Designing a minibinder against a Zixibacteria peptidase A2 domain-containing protein

Target sequence, possibly a single domain of the protein: MPKKLIIPYVSEQSNVFKKIKRPKLKLSIYSKYLKCWISIEDILADTGADISILPKSLGILMVGNYKNGKRYRITGLLPETATNMYLHKLSVRLADRKFKTTFAISNSNDIPPTLGRVGGLDNLDIQYKRGQKIVIHW

Starting binder, 68 residues: MTNKEKFEKALKKLKIAIKKVKNKELKEKFKKLYKILNEKEGSGISAVILYNLYKAAIELAEAYDKEQ

Structure prediction before any mutation:
Amino acid sequence: MPKKLIIPYVSEQSNVFKKIKRPKLKLSIYSKYLKCWISIEDILADTGADISILPKSLGILMVGNYKNGKRYRITGLLPETATNMYLHKLSVRLADRKFKTTFAISNSNDIPPTLGRVGGLDNLDIQYKRGQKIVIHW
Amino acid sequence: MTNKEKFEKALKKLKIAIKKVKNKELKEKFKKLYKILNEKEGSGISAVILYNLYKAAIELAEAYDKEQ
Repeated sequence: MPKKLIIPYVSEQSNVFKKIKRPKLKLSIYSKYLKCWISIEDILADTGADISILPKSLGILMVGNYKNGKRYRITGLLPETATNMYLHKLSVRLADRKFKTTFAISNSNDIPPTLGRVGGLDNLDIQYKRGQKIVIHW
Repeated sequence: MTNKEKFEKALKKLKIAIKKVKNKELKEKFKKLYKILNEKEGSGISAVILYNLYKAAIELAEAYDKEQ
């Protein structure tokens, strides 16, 4: 049976536009560190991100010693803004759908929690409706 | 309430719960979460991160209350 999830965008501050609506998701992630499911709100659905990302503090919440994951260096727009990330495969739930996906856990808190394409958004049929809501089919 | 105020409330609630928790496994989860929250040392932690740390703390504290 096909299933449908409708998620209104969330209003946020923007440096350029003062306020903007963003496509934000709620995921439950299984914390290997605490050995329980933890709900994470305000995860950005970002089709421009190749991989899913957790900031340092949320990464520690999920795995503890995040630096024991495979090291990956992400270069920003300028080379001097590169940051180290550490890859971890985590169990997630979006509504009633469970899957595993890889998160790059950042060595800083300067990046938002993000659901990217590979192993994340690409598993879903998503409509982005006129800057107001997303509709997810599965 | 601001996300900073929510965070401070959750930190206080966790500190109290750790002193009262007798279940060894749950107490260790609270200690681990408290350690994460205490390492927040602030300026780089966004409102989104603080809110989610607060939510995790509250959810675990509520699980403790139900087991009593």

The site combines a target strand running from K35 to D42, a helix bearing L58, I60 and L61, and loop residues including Y33, L34, P55, N109 and P113. The binder meets it with helices 2 and 3. All structures and binding outcomes here are computed predictions, and none has been checked by experiment.

Each mutant is made from the current lead, initially the starting binder, and compared with it. Residues below belong to the binder unless marked as the target's.

1. Problem: State how K29A, L33M, L53R and L60M together alter the interaction. Solution: The predicted interaction is greatly diminished, and no reliable complex emerges. In the lead, K29 hydrogen-bonds to the backbone of target L34, and L53 rests against target L58. Alanine cannot make that bond, and arginine brings charge to a hydrophobic patch, so either could contribute.

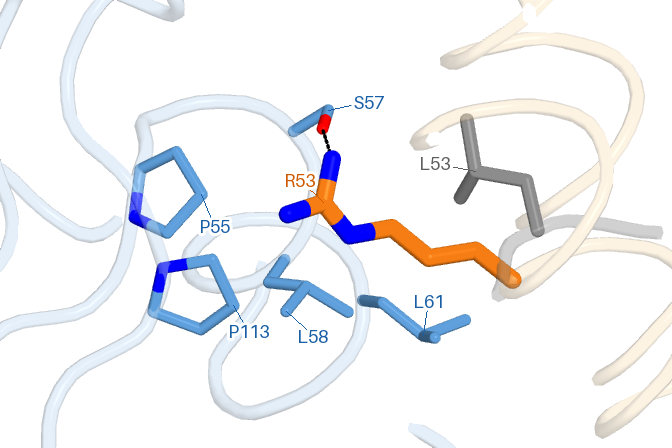
L53R beside target P55, S57, L58, L61 and P113, with the old side chain gray, the new one orange and target residues blue. Throughout, dashed lines are the polar contacts of just the one model drawn; some don't hold up in repeat predictions, and the text doesn't count them.

2. Problem: True or false: K40Q strengthens binding. Solution: True, predicted binding improves. K40, in helix 2, has no lasting contact, whereas glutamine hydrogen-bonds to target S57; a neutral amide may suit that hydroxyl better. Elsewhere, I49 gains contact with target L58 and A56 loses target L61. This mutant becomes the current lead.

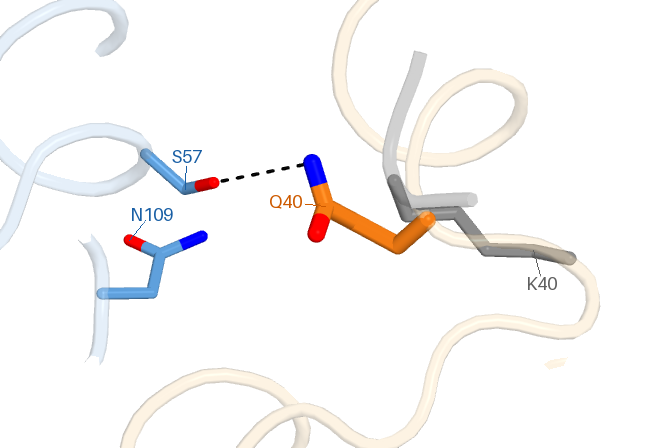
K40Q with target S57 and N109.

3. Problem: Would K13R with Y64W hurt the binder's grip? Solution: Yes, it is predicted to weaken sharply. Neither position, in helices 1 and 3 respectively, holds the target before or after. K29 loses its bond to the backbone of target L34, but the contacts do not explain why.

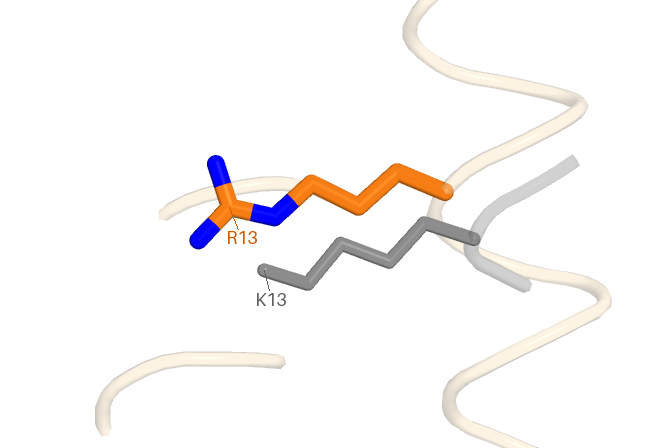
K13R, with no target residue close enough to draw.

4. Problem: Does combining K31E, I45P, I49L and E59K compromise binding? Solution: Yes, severely in the prediction, which finds no dependable pose. In the lead, loop residue I45 touches target N109, and I49 in helix 3 nestles against target P55, L58 and N109. Reshaping this corner may spoil the fit, although the charge reversals at 31 and 59 could also matter.

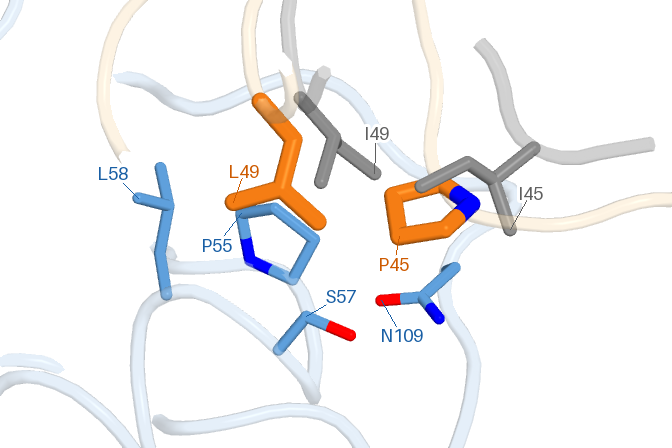
I49L and I45P with target P55, S57, L58 and N109.

5. Problem: Is binding gained or reduced with N52W? Solution: Predicted binding is greatly reduced, and the binder's placement becomes uncertain. N52, in helix 3, lies against target I40 and hydrogen-bonds to the backbone of target E41. Tryptophan lacks the amide and is probably too bulky to sit so near the strand.

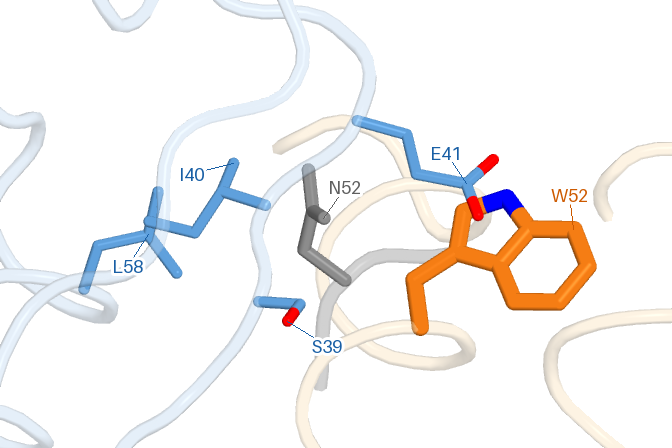
N52W with target S39, I40, E41 and L58.

6. Problem: State the effect of K32R, I49L, K55P and E59N. Solution: The computed interaction is much diminished, with no trustworthy pose. In the lead, K32 bonds to the backbone of target Y33, I49 meets target P55, and K55 leans on target E41. Proline within helix 3 is a likely culprit because it interrupts helical hydrogen bonding, but its effect is not isolated.

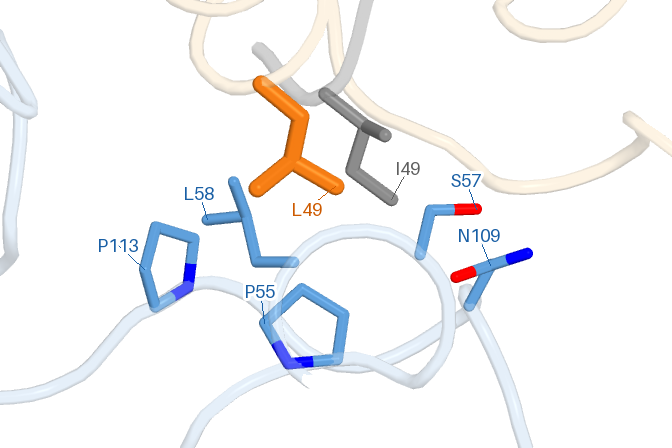
I49L with target P55, S57, L58, N109 and P113.

7. Problem: True or false: E25D with Y51K strengthens binding. Solution: True, modelled binding improves. Y51, in helix 3, hydrogen-bonds to target E41, while lysine forms salt bridges with both target E41 and D42. Position 25 stays off the interface, so charge pairing is the likelier explanation, though untested alone. Among other shifts, E59 gains a bond to the backbone of target S39. Both changes carry forward.

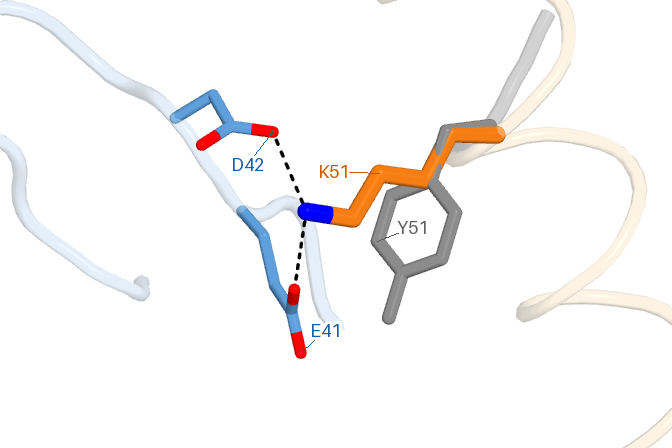
Y51K with target E41 and D42.

8. Problem: Would E59K hurt the binder's grip? Solution: Yes, binding is expected to weaken. E59, in helix 3, hydrogen-bonds to both the backbone and side chain of target S39. Lysine reaches the backbone of target W37 instead. A carboxylate can accept hydrogen bonds and a charged amine cannot, which may explain the preference.

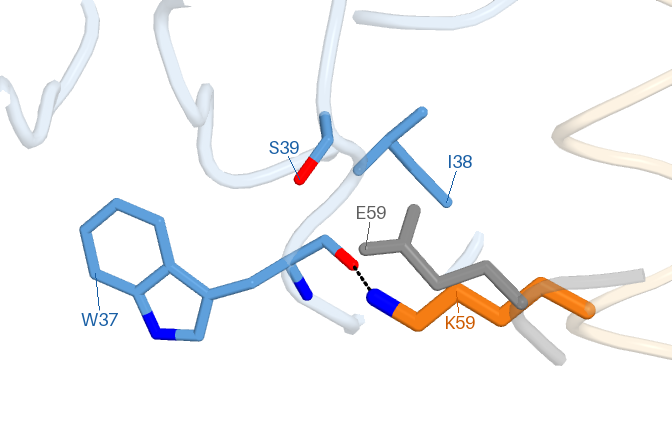
E59K with target W37, I38 and S39.

9. Problem: Say whether L11Y compromises binding. Solution: Yes, predicted binding is compromised. Neither side chain at this helix 1 position engages the target, yet L53 loses contact with target L61. The larger ring may disturb packing between the binder's helices.

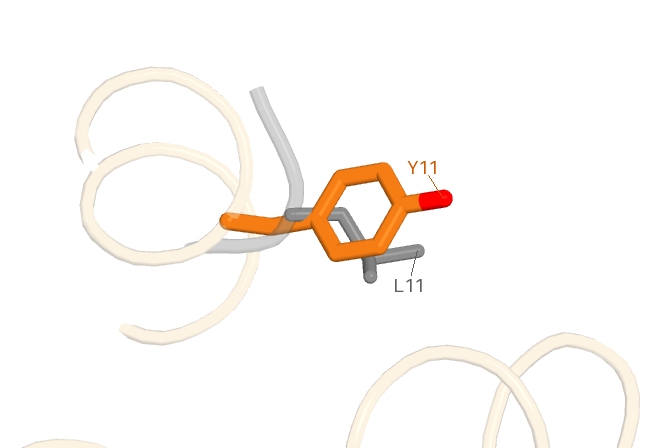
L11Y, with no target residue within drawing range.

10. Problem: Is binding gained or reduced with L33A? Solution: It is predicted to fall steeply. L33, in helix 2, only grazes target L34 and L61. Alanine does settle against target L34, but K29 and K32 stop packing there, and K32 loses its bond to target Y33. Leucine's bulk probably positions the helix for its neighbours.

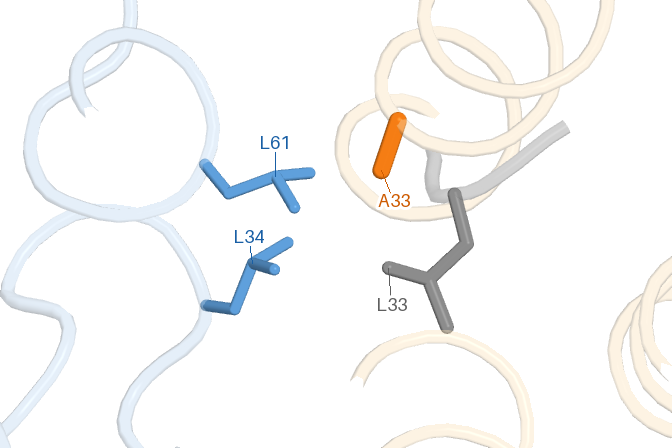
L33A with target L34 and L61.

11. Problem: State how E28D with E59K alters the interaction. Solution: The modelled interaction is greatly diminished. The bonds to target S39 vanish, K59 finds no stable partner, and L60 leaves target I38. The drop exceeds that of E59K alone, suggesting an added cost from E28D in helix 2, though position 28 has no contacts to explain it.

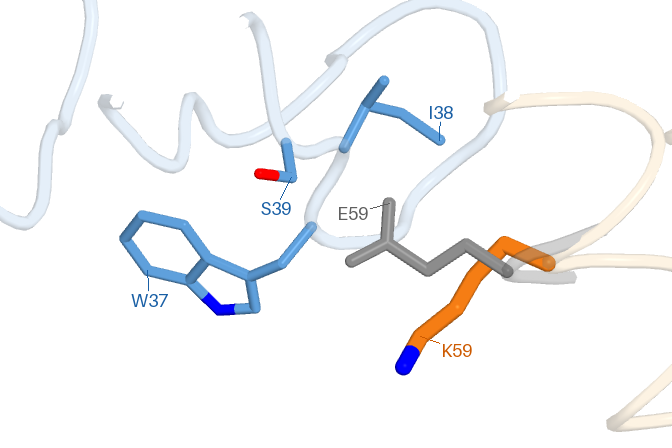
E59K beside target W37, I38 and S39.

12. Problem: True or false: V21T, Q40Y, S43K and K55L together strengthen binding. Solution: True, computed binding improves. Position 40 trades its hydrogen bond to target S57 for one to target N109, and neighbouring E39 gains a salt bridge with target K56. L55 still lies against target E41, without lysine's salt bridge, while loop residues T21 and K43 have no lasting contacts. Credit cannot be divided, and all four changes enter the current lead.

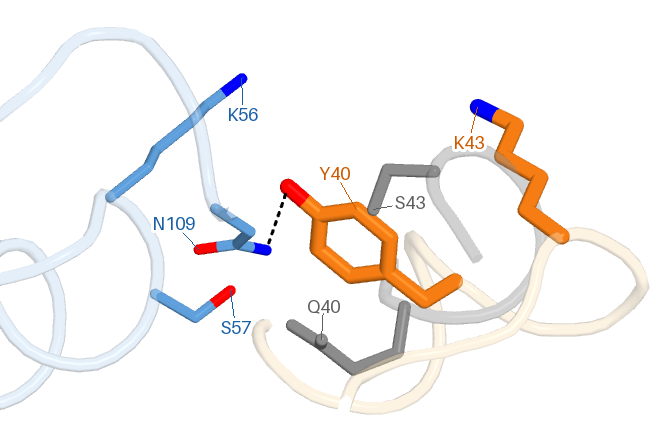
Q40Y and S43K with target K56, S57 and N109.

13. Problem: Would E59K hurt this lead's grip? Solution: Yes, predicted binding weakens. Lysine gives up the bonds to target S39 without replacing them, and L60 again parts from target I38. The strand appears to favor a hydrogen-bond acceptor here in both leads.

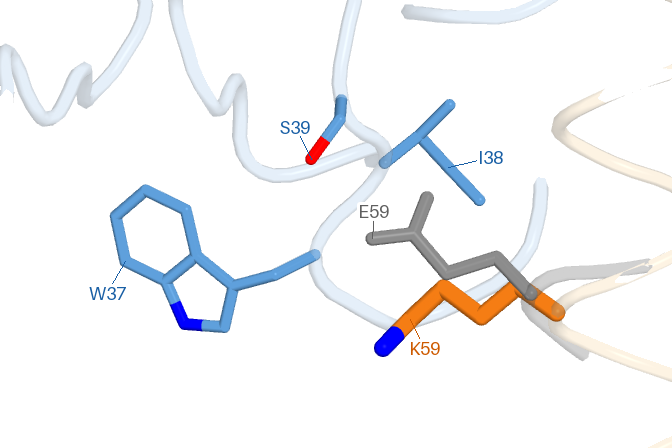
E59K near target W37, I38 and S39.

14. Problem: Say whether G42A with Y64W compromises binding. Solution: Yes, modelled binding suffers badly. Neither loop position 42 nor helix position 64 engages the target before or after. However, E39 loses its salt bridge with target K56 and L60 loses target I38, suggesting an indirect shift in how the binder sits.

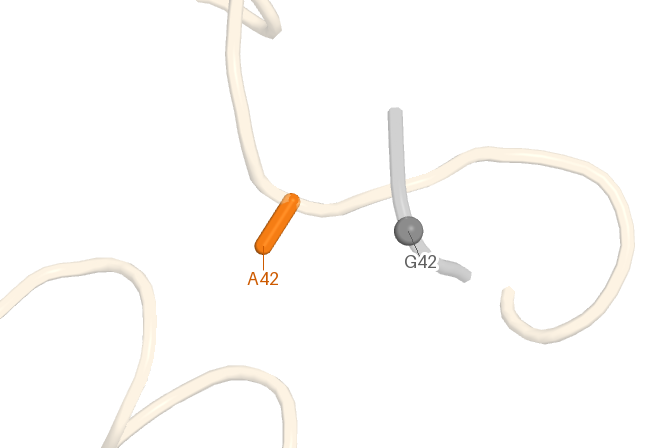
G42A, with the old binder laid onto the new pose and no target residue near enough to draw.

15. Problem: Is binding gained or reduced with G42A alone? Solution: Predicted binding is greatly reduced, even without Y64W. Position 42 stays clear of the target, yet the links from E39 to target K56 and from Y40 to target N109 both break. Glycine probably permits a turn after helix 2 that alanine strains.

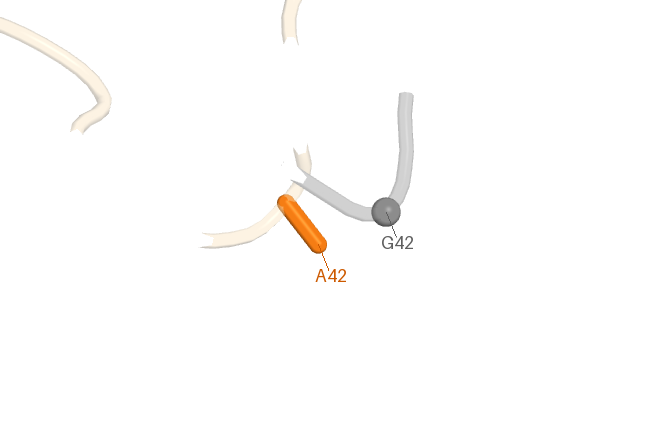
G42A, with no target residue close enough to show.

16. Problem: State the effect of K29L, Y40I, I49H and K51Q. Solution: The predicted interaction is drastically diminished, leaving no credible pose. Leucine and isoleucine cannot supply the side-chain hydrogen bonds to target L34 and N109, and glutamine lacks the charge for target E41 and D42. Histidine also puts a polar ring where I49 meets target P55 and L58. Any of these could contribute.

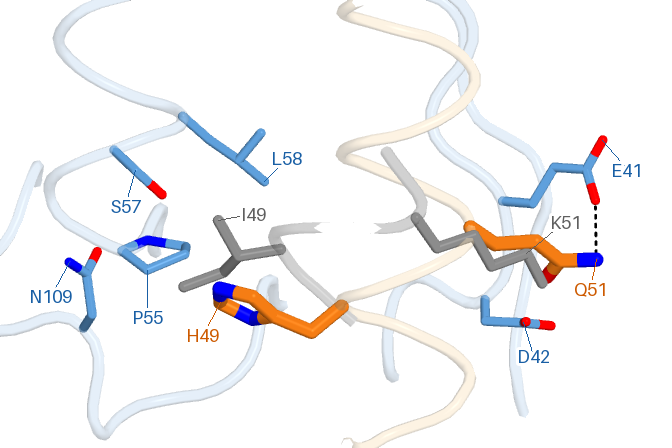
I49H and K51Q with target E41, D42, P55, S57, L58 and N109.

17. Problem: True or false: K29R, K32Y, I36T and I45F together strengthen binding. Solution: False; computed binding gets far weaker. R29 bonds to the backbone of target Y33 instead of L34 and approaches the like charge of target K35. Y32 leaves the target loop for target I60, T36 loses isoleucine's packing against target S57, I60 and L61, and F45 only brushes the surface. Repulsion and lost hydrophobic contact plausibly share the blame.

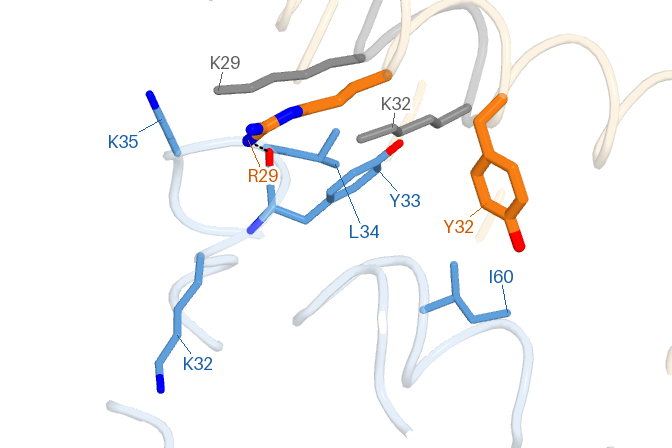
K29R and K32Y with target K32, Y33, L34, K35 and I60, the old binder laid onto the new pose.

18. Problem: Would K12D with Y40Q hurt the binder's grip? Solution: Yes, binding is expected to weaken. Q40 hydrogen-bonds to target S57 as well as N109, but E39 loses target K56 and I49 loses target L58. Tyrosine's ring may help organize this region, although K12D, off the interface in helix 1, could also be responsible.

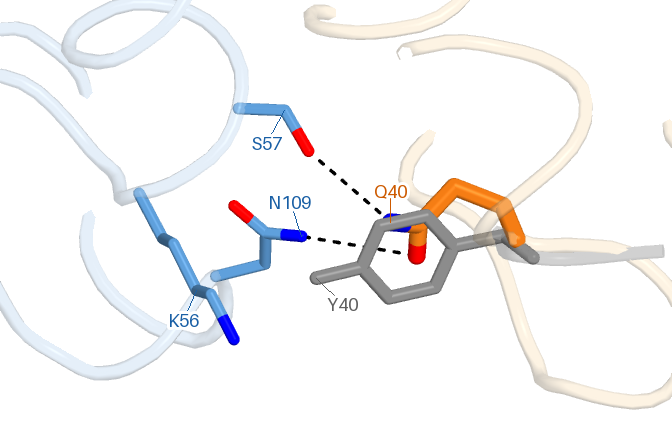
Y40Q with target K56, S57 and N109.

The best design is mutant 12, which carries V21T, E25D, K40Y, S43K, Y51K and K55L relative to the start. Its interface is modelled with confidence, and it is predicted to bind far better than the starting binder.

Final sequence: MTNKEKFEKALKKLKIAIKKTKNKDLKEKFKKLYKILNEYEGKGISAVILKNLYLAAIELAEAYDKEQ

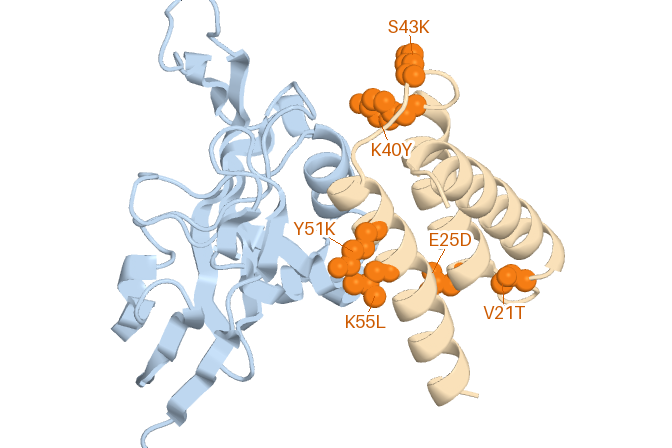
The whole final complex, with the target pale blue, the binder pale orange and side chains that differ from the start as orange spheres.

Along the target strand, the predictions favor matched polar groups: a positive side chain at 51 for target E41 and D42, a compact amide at 52 for the backbone, and a carboxylate at 59 for target S39. On helix 2, they favor lysines at 29 and 32 for the backbone of target L34 and Y33, an acid at 39 for target K56, and a neutral hydrogen-bonding residue at 40, tyrosine in the best combination. Hydrophobic I36, V48, I49, A56 and L60 supply the packing. Several of these preferences rest on contacts or grouped changes only.

Single changes argue against tryptophan at 52, lysine at 59, tyrosine at 11 and alanine at 33 or 42. The predictions thus also favor keeping L11, L33 and G42, which make little or no contact with the target but probably hold the contacting residues in place.